Mutating a nanobody against a Vibrio oxidoreductase

The target is a Gfo/Idh/MocA family oxidoreductase from Vibrio, possibly just one domain of it: MIKWGVIGPGRIAHNFARGISVTKDAVIHAVASRNKQRAQQFADEYRIATVYGDYQALTQDHDIDIIYIATPHAFHYEQA

The starting binder is a nanobody, numbered sequentially rather than by an antibody scheme: EVQLVESGGGLVQAGGSLRLSCVASGITIDNELLAWYRQPPGNERDWVATIIGDITLYADSVKGRFTVSRDNAKNTLYLQMNSLEPEDTATYYCWDLEGDIWGQGTLVTVSS

The two are predicted to dock like this:
Amino acid sequence: MIKWGVIGPGRIAHNFARGISVTKDAVIHAVASRNKQRAQQFADEYRIATVYGDYQALTQDHDIDIIYIATPHAFHYEQA
Amino acid sequence: EVQLVESGGGLVQAGGSLRLSCVASGITIDNELLAWYRQPPGNERDWVATIIGDITLYADSVKGRFTVSRDNAKNTLYLQMNSLEPEDTATYYCWDLEGDIWGQGTLVTVSS
């Protein structure tokens, strides 16, 4: 089971989350935004267990295998 | 209001170095995801580097040559560019994730 962290819960992140929801061996474990209310709304929609208001807290979460950074042009995704 | 202002660009010979600066106002950069992008002449804007907390990430084409850092006291993001090649010629932009705010850019020209 690959556990994802998501940074930047916007339109790009929603597309990613929908893709993960049909993937059997992956789950979104955590989401982070400087706007914690927006991160919480995203987490509620996709049933994500952990919400961070601080990007550094997400990057230090040892339960995350890979971080999706929802920036322009999806090729900017990197594993933490 | 949030503003990002890049500076430090210029003409440099291949193999040379430059340090770009991005001064932020309206936000404090210590809890932000910030990135450098570049737009080569006649081409689309490409990702260069990202800084998140204590993590730095680089495009393969610049890895080992470029270093991103920040100075929280000066509210400034830096891009140290070493071993510059003509292919690094571009306008360099800094970008803030949460605000989706771009600076106006600073031109770097690398001559052979």

The site includes the target's Ile7 and Gly8, a polar patch of Ser33, Arg34 and Arg38, a helix bearing Tyr55, Gln56 and Thr59, and the stretch from Ile69 to Tyr77. The nanobody meets it with all three CDR loops and framework Trp47. Every structure and outcome here is computed, not measured. Each trial mutates the baseline, the best design so far, and is compared with it.

The first trial is G53Q in CDR2, where glycine only grazes the target's Gln56. Predicted binding is unchanged. The glutamine packs against Gln56, but that contact brings no evident gain.

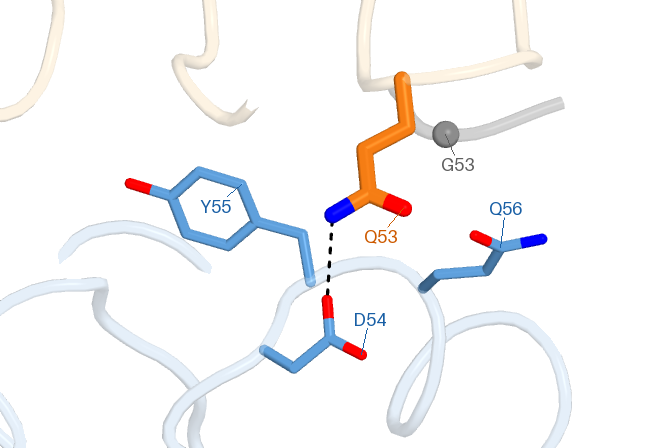
G53Q near the target's Asp54, Tyr55 and Gln56, with the old side chain gray, the new one orange and target residues blue. Each close-up shows one of several predicted models, with close polar atoms joined by dashes; the text goes by what most predictions agree on, which may be fewer bonds.

Y58H replaces a CDR2 tyrosine that has no consistent contact with the target. The design ranks about the same. Histidine makes none either, so this position probably lies outside the interface.

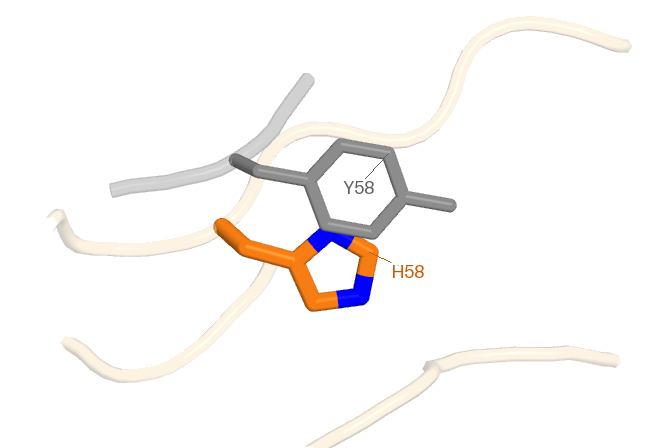
Y58H, with no target residue close enough to draw.

L33E puts a charge in CDR1 where leucine rests against the target's Tyr55. Predicted affinity falls. The complex cannot be placed with confidence, so any explanation is tentative, but a carboxylate is likely costly to bury against an aromatic ring.

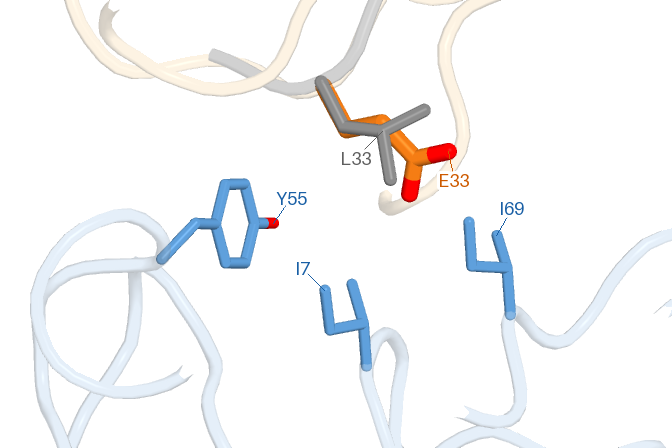
L33E beside the target's Ile7, Tyr55 and Ile69.

D54S changes a CDR2 aspartate that brushes the target's Gln56. Predicted binding holds level. Serine hydrogen bonds to Gln56, including through its backbone, though such bonds may merely replace ones to water.

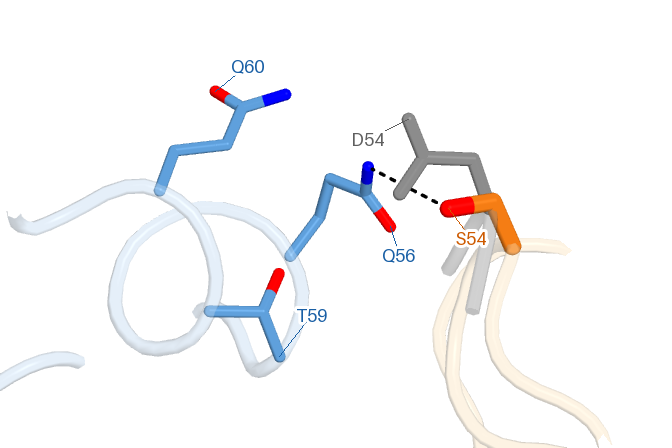
D54S near the target's Gln56, Thr59 and Gln60.

I52L reshapes a CDR2 side chain that packs against the target's Ile7, Tyr55 and Ile69. The ranking is essentially unchanged. Leucine keeps only Tyr55, and the binder's Leu33 loses that ring, while its Trp47 gains the target's His73. These changes may offset one another. The baseline is still the starting design.

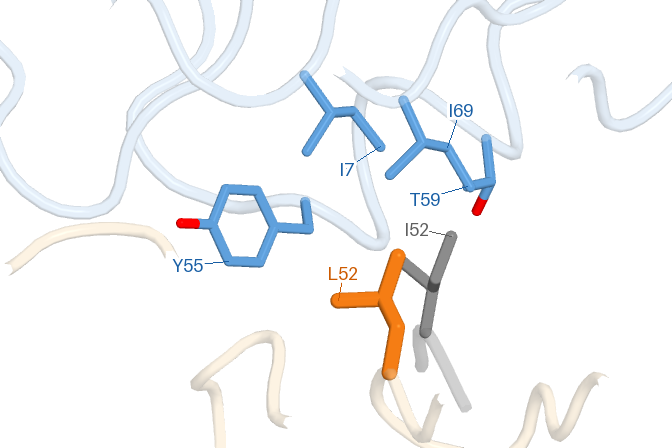
I52L among the target's Ile7, Tyr55, Thr59 and Ile69.

L97Y alters CDR3, where leucine lies against the target's Gly8 and Tyr55. This is predicted to strengthen binding. Tyrosine packs against Gly8 and Thr71 and hydrogen bonds to the Gly8 backbone. The binder's Leu33 also reaches Thr71 and its Trp47 reaches His73, although its Glu98 stops packing against Ser33. Glycine leaves its backbone accessible, which plausibly suits a long ring with a polar tip. L97Y enters the baseline.

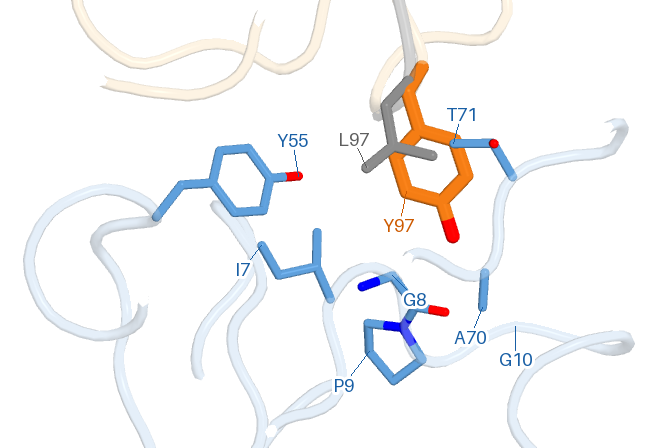
L97Y beside the target's Gly8, Pro9, Gly10, Tyr55 and Thr71.

E32Q removes the charge from a CDR1 glutamate that packs against the target's Arg34 and forms a salt bridge with it. Predicted affinity stays about the same. Glutamine loses the bridge but keeps the packing, suggesting that the charge adds little.

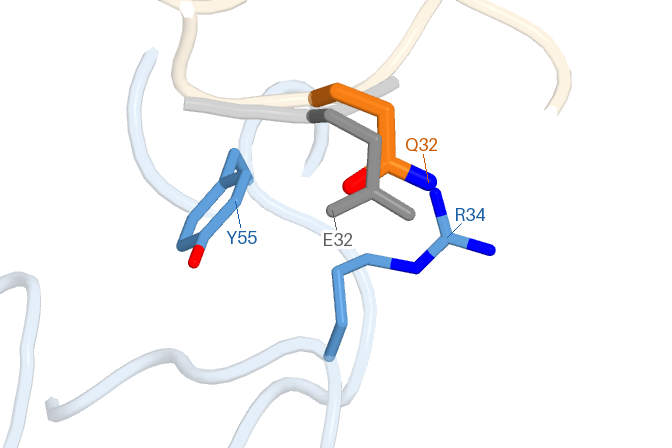
E32Q near the target's Arg34 and Tyr55.

The next trial pairs I55S with W95F. The binder's Ile55 packs against the target's Thr59 and Tyr77, and its Trp95 against Thr71 and Pro72. Predicted binding is weaker. Serine hardly reaches Thr59, phenylalanine moves to His73, and the nanobody shifts. CDR1 makes new contacts but loses its hydrogen bond and Glu32 packing with the target's Arg34. Smaller side chains may leave gaps, though neither mutation can be blamed separately.

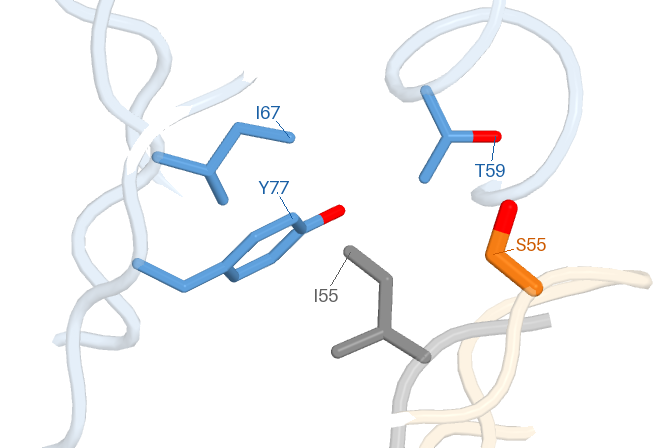
I55S near the target's Thr59, Ile67 and Tyr77.

L57D changes a CDR2 leucine lying against the target's Phe75. Predicted binding is unchanged. Aspartate still touches Phe75, and the binder's Ile55 gains that ring as Trp47 loses it. Contacts with the target's Arg34 and Ile69 also slip. Tolerance of a charge suggests that this position is partly exposed.

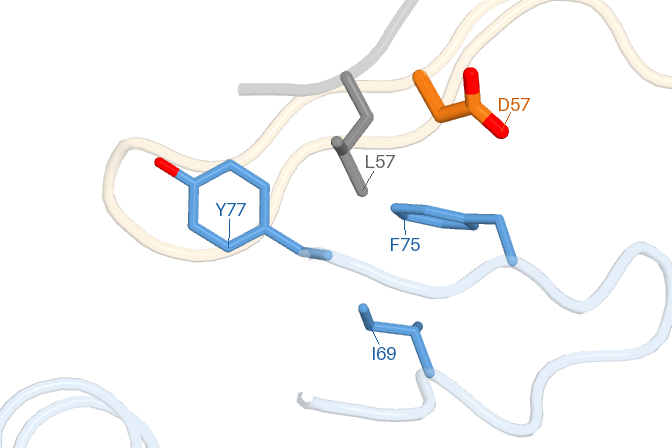
L57D near the target's Ile69, Phe75 and Tyr77.

D54Q replaces the binder's Asp54, which in this baseline hydrogen bonds to the target's Gln56. The design ranks level. Glutamine bonds instead to the side chain and backbone of Thr59, and the binder's Asn31 gains a bond to the Gln56 backbone. These polar partners appear interchangeable.

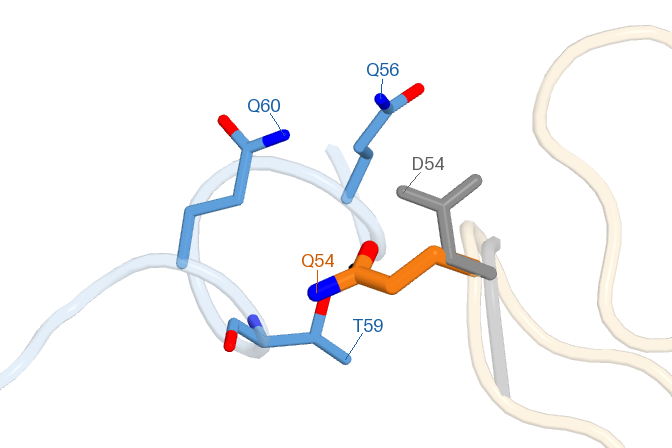
D54Q beside the target's Gln56, Thr59 and Gln60.

Y97I replaces the tyrosine that packs against the target's Gly8 and Thr71 and bonds to the Gly8 backbone. Predicted binding is reduced. Isoleucine keeps only Thr71, and the binder's Asn31 and Glu98 lose contacts with Arg34. New contacts, including a salt bridge from the binder's Asp96 to Arg34, do not compensate. Isoleucine probably lacks the reach for Gly8.

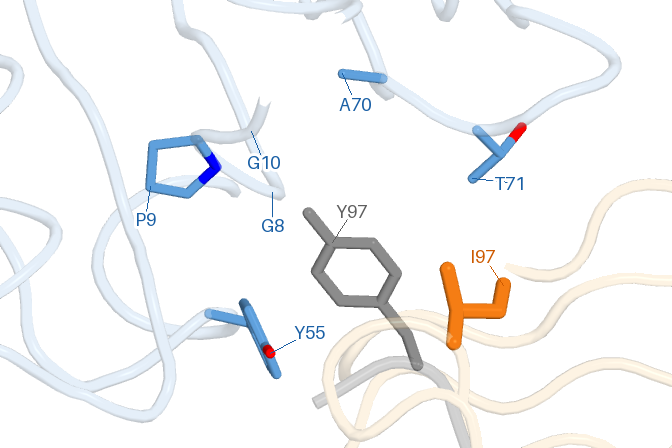
Y97I beside the target's Gly8, Tyr55 and Thr71.

Y97H swaps the same tyrosine, with its Gly8 and Thr71 contacts, for a smaller polar ring. The design ranks lower. Histidine also keeps only Thr71, while the binder's Asn31 loses a bond to the target's Asp54 and its Glu98 stops packing against Tyr55. A ring alone seems insufficient, and Tyr97 stays.

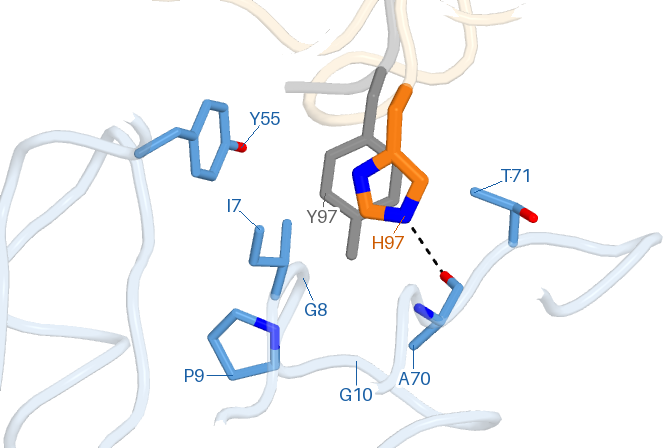
Y97H near the target's Ile7, Gly8, Tyr55 and Thr71.

N31L and I52V are tried together. In CDR1, Asn31 hydrogen bonds to the target's Asp54 and Tyr55 backbone, and through its own backbone to Arg34. The binder's Ile52 packs against Ile7, Tyr55 and Ile69. Predicted affinity rises. Leucine gives up the Asp54 and Tyr55 bonds, keeps the backbone bond and packs against Arg34, while valine retains Ile7 and Tyr55. Arginine's hydrocarbon stem may suit leucine, but the credit cannot be divided. Both mutations join the baseline.

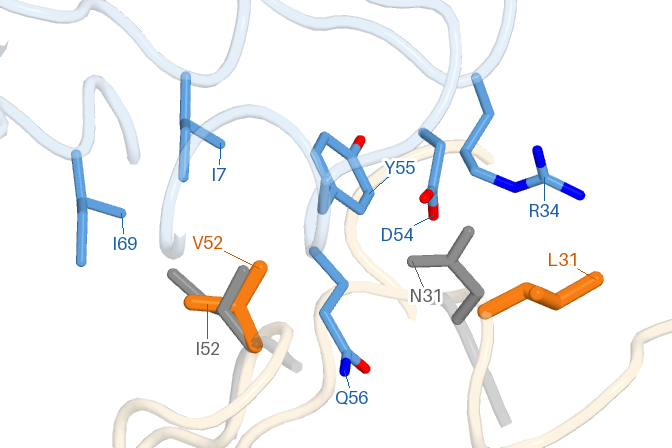
N31L and I52V among the target's Ile7, Arg34, Asp54, Tyr55, Gln56 and Ile69.

D54Y with L57F adds two rings to CDR2. The binder's Asp54 now packs against the target's Gln56 and bonds to Gln60, while its Leu57 skims Ile69, Phe75 and Tyr77. Predicted binding is far weaker. Tyrosine keeps Gln56 but loses the Gln60 bond, and phenylalanine packs against Ile69, Phe75, His76 and Tyr77. Meanwhile the binder's Leu31 loses hold of Arg34. Added bulk from either ring, or both, may pry CDR1 away.

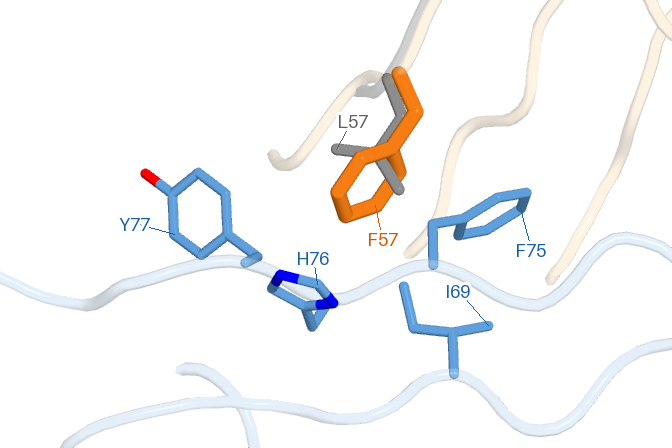
L57F against the target's Ile69, Phe75, His76 and Tyr77.

L31G strips the side chain from Leu31, which packs against the target's Arg34 and bonds to it through the backbone. This is predicted to weaken binding. Glycine loses both interactions and only grazes Tyr55. Lost packing and a floppier loop are plausible causes.

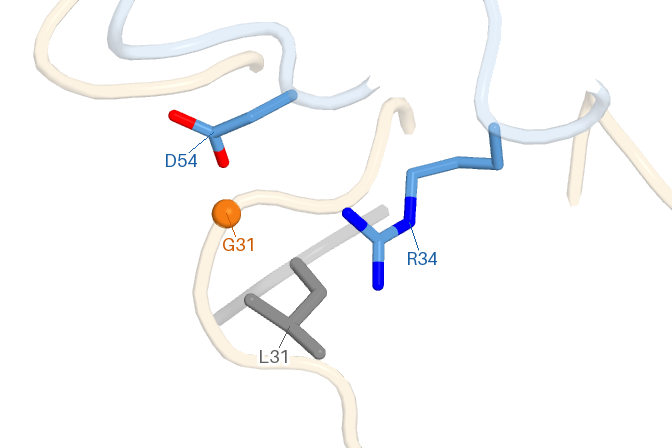
L31G near the target's Arg34 and Asp54.

L57V shortens the leucine that skims the target's Ile69, Phe75 and Tyr77. Predicted affinity is about the same. Valine packs against Phe75, and like aspartate it suggests that this position accepts various modest side chains. The baseline stands.

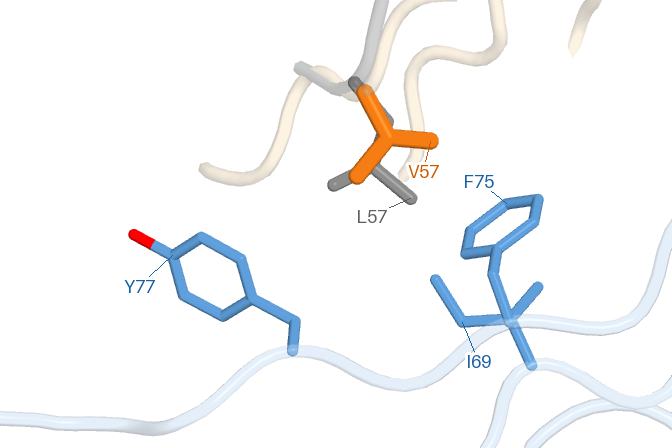
L57V near the target's Ile69, Phe75 and Tyr77.

G53A adds a methyl group where glycine lightly touches the target's Tyr55, Gln56 and Thr59. Predicted binding is improved. Alanine packs against Gln56 and Thr59, although the binder's Trp95 loses Thr71. A methyl may fill a small gap without the cost of ordering a flexible glutamine, though G53Q was tried on an earlier baseline. G53A is kept.

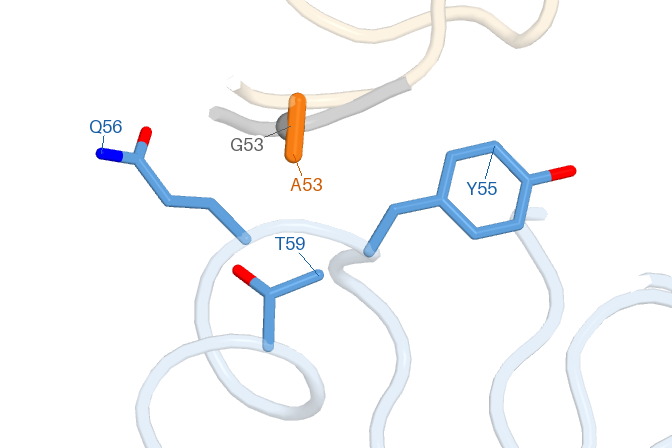
G53A against the target's Tyr55, Gln56 and Thr59.

The best design carries N31L, I52V, G53A and L97Y, and ranks far higher than the start, with a moderately confident predicted interface. Its sequence is: EVQLVESGGGLVQAGGSLRLSCVASGITIDLELLAWYRQPPGNERDWVATIVADITLYADSVKGRFTVSRDNAKNTLYLQMNSLEPEDTATYYCWDYEGDIWGQGTLVTVSS

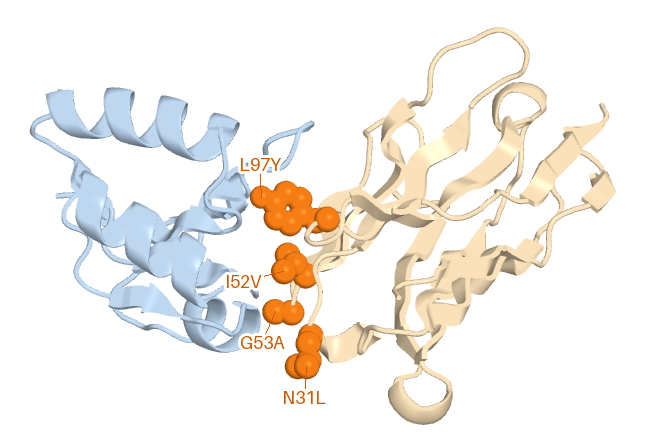
The final complex, target pale blue and binder pale orange, with side chains that differ from the start as orange spheres.

The predictions favor close packing on this target. At binder position 97 they prefer tyrosine against the target's Gly8 and Thr71, although its hydrogen bond to Gly8 is not seen in the final model. They favor alanine at 53 against Gln56 and Thr59, and Leu31 along Arg34 together with Val52 against Ile7 and Tyr55. The binder's Leu33 supplies a nonpolar surface for Tyr55, and its Ile55 and Trp95 are worth keeping as a pair. Its Glu98, never mutated, bonds to the target's Ser33, Arg34, Tyr55 and Arg38. Binder positions 32, 54, 57 and 58 tolerate the single mutations tried without predicted gain. The predictions disfavor glutamate at 33, glycine at 31, isoleucine or histidine at 97, shrinking 55 and 95 together, and rings at both 54 and 57.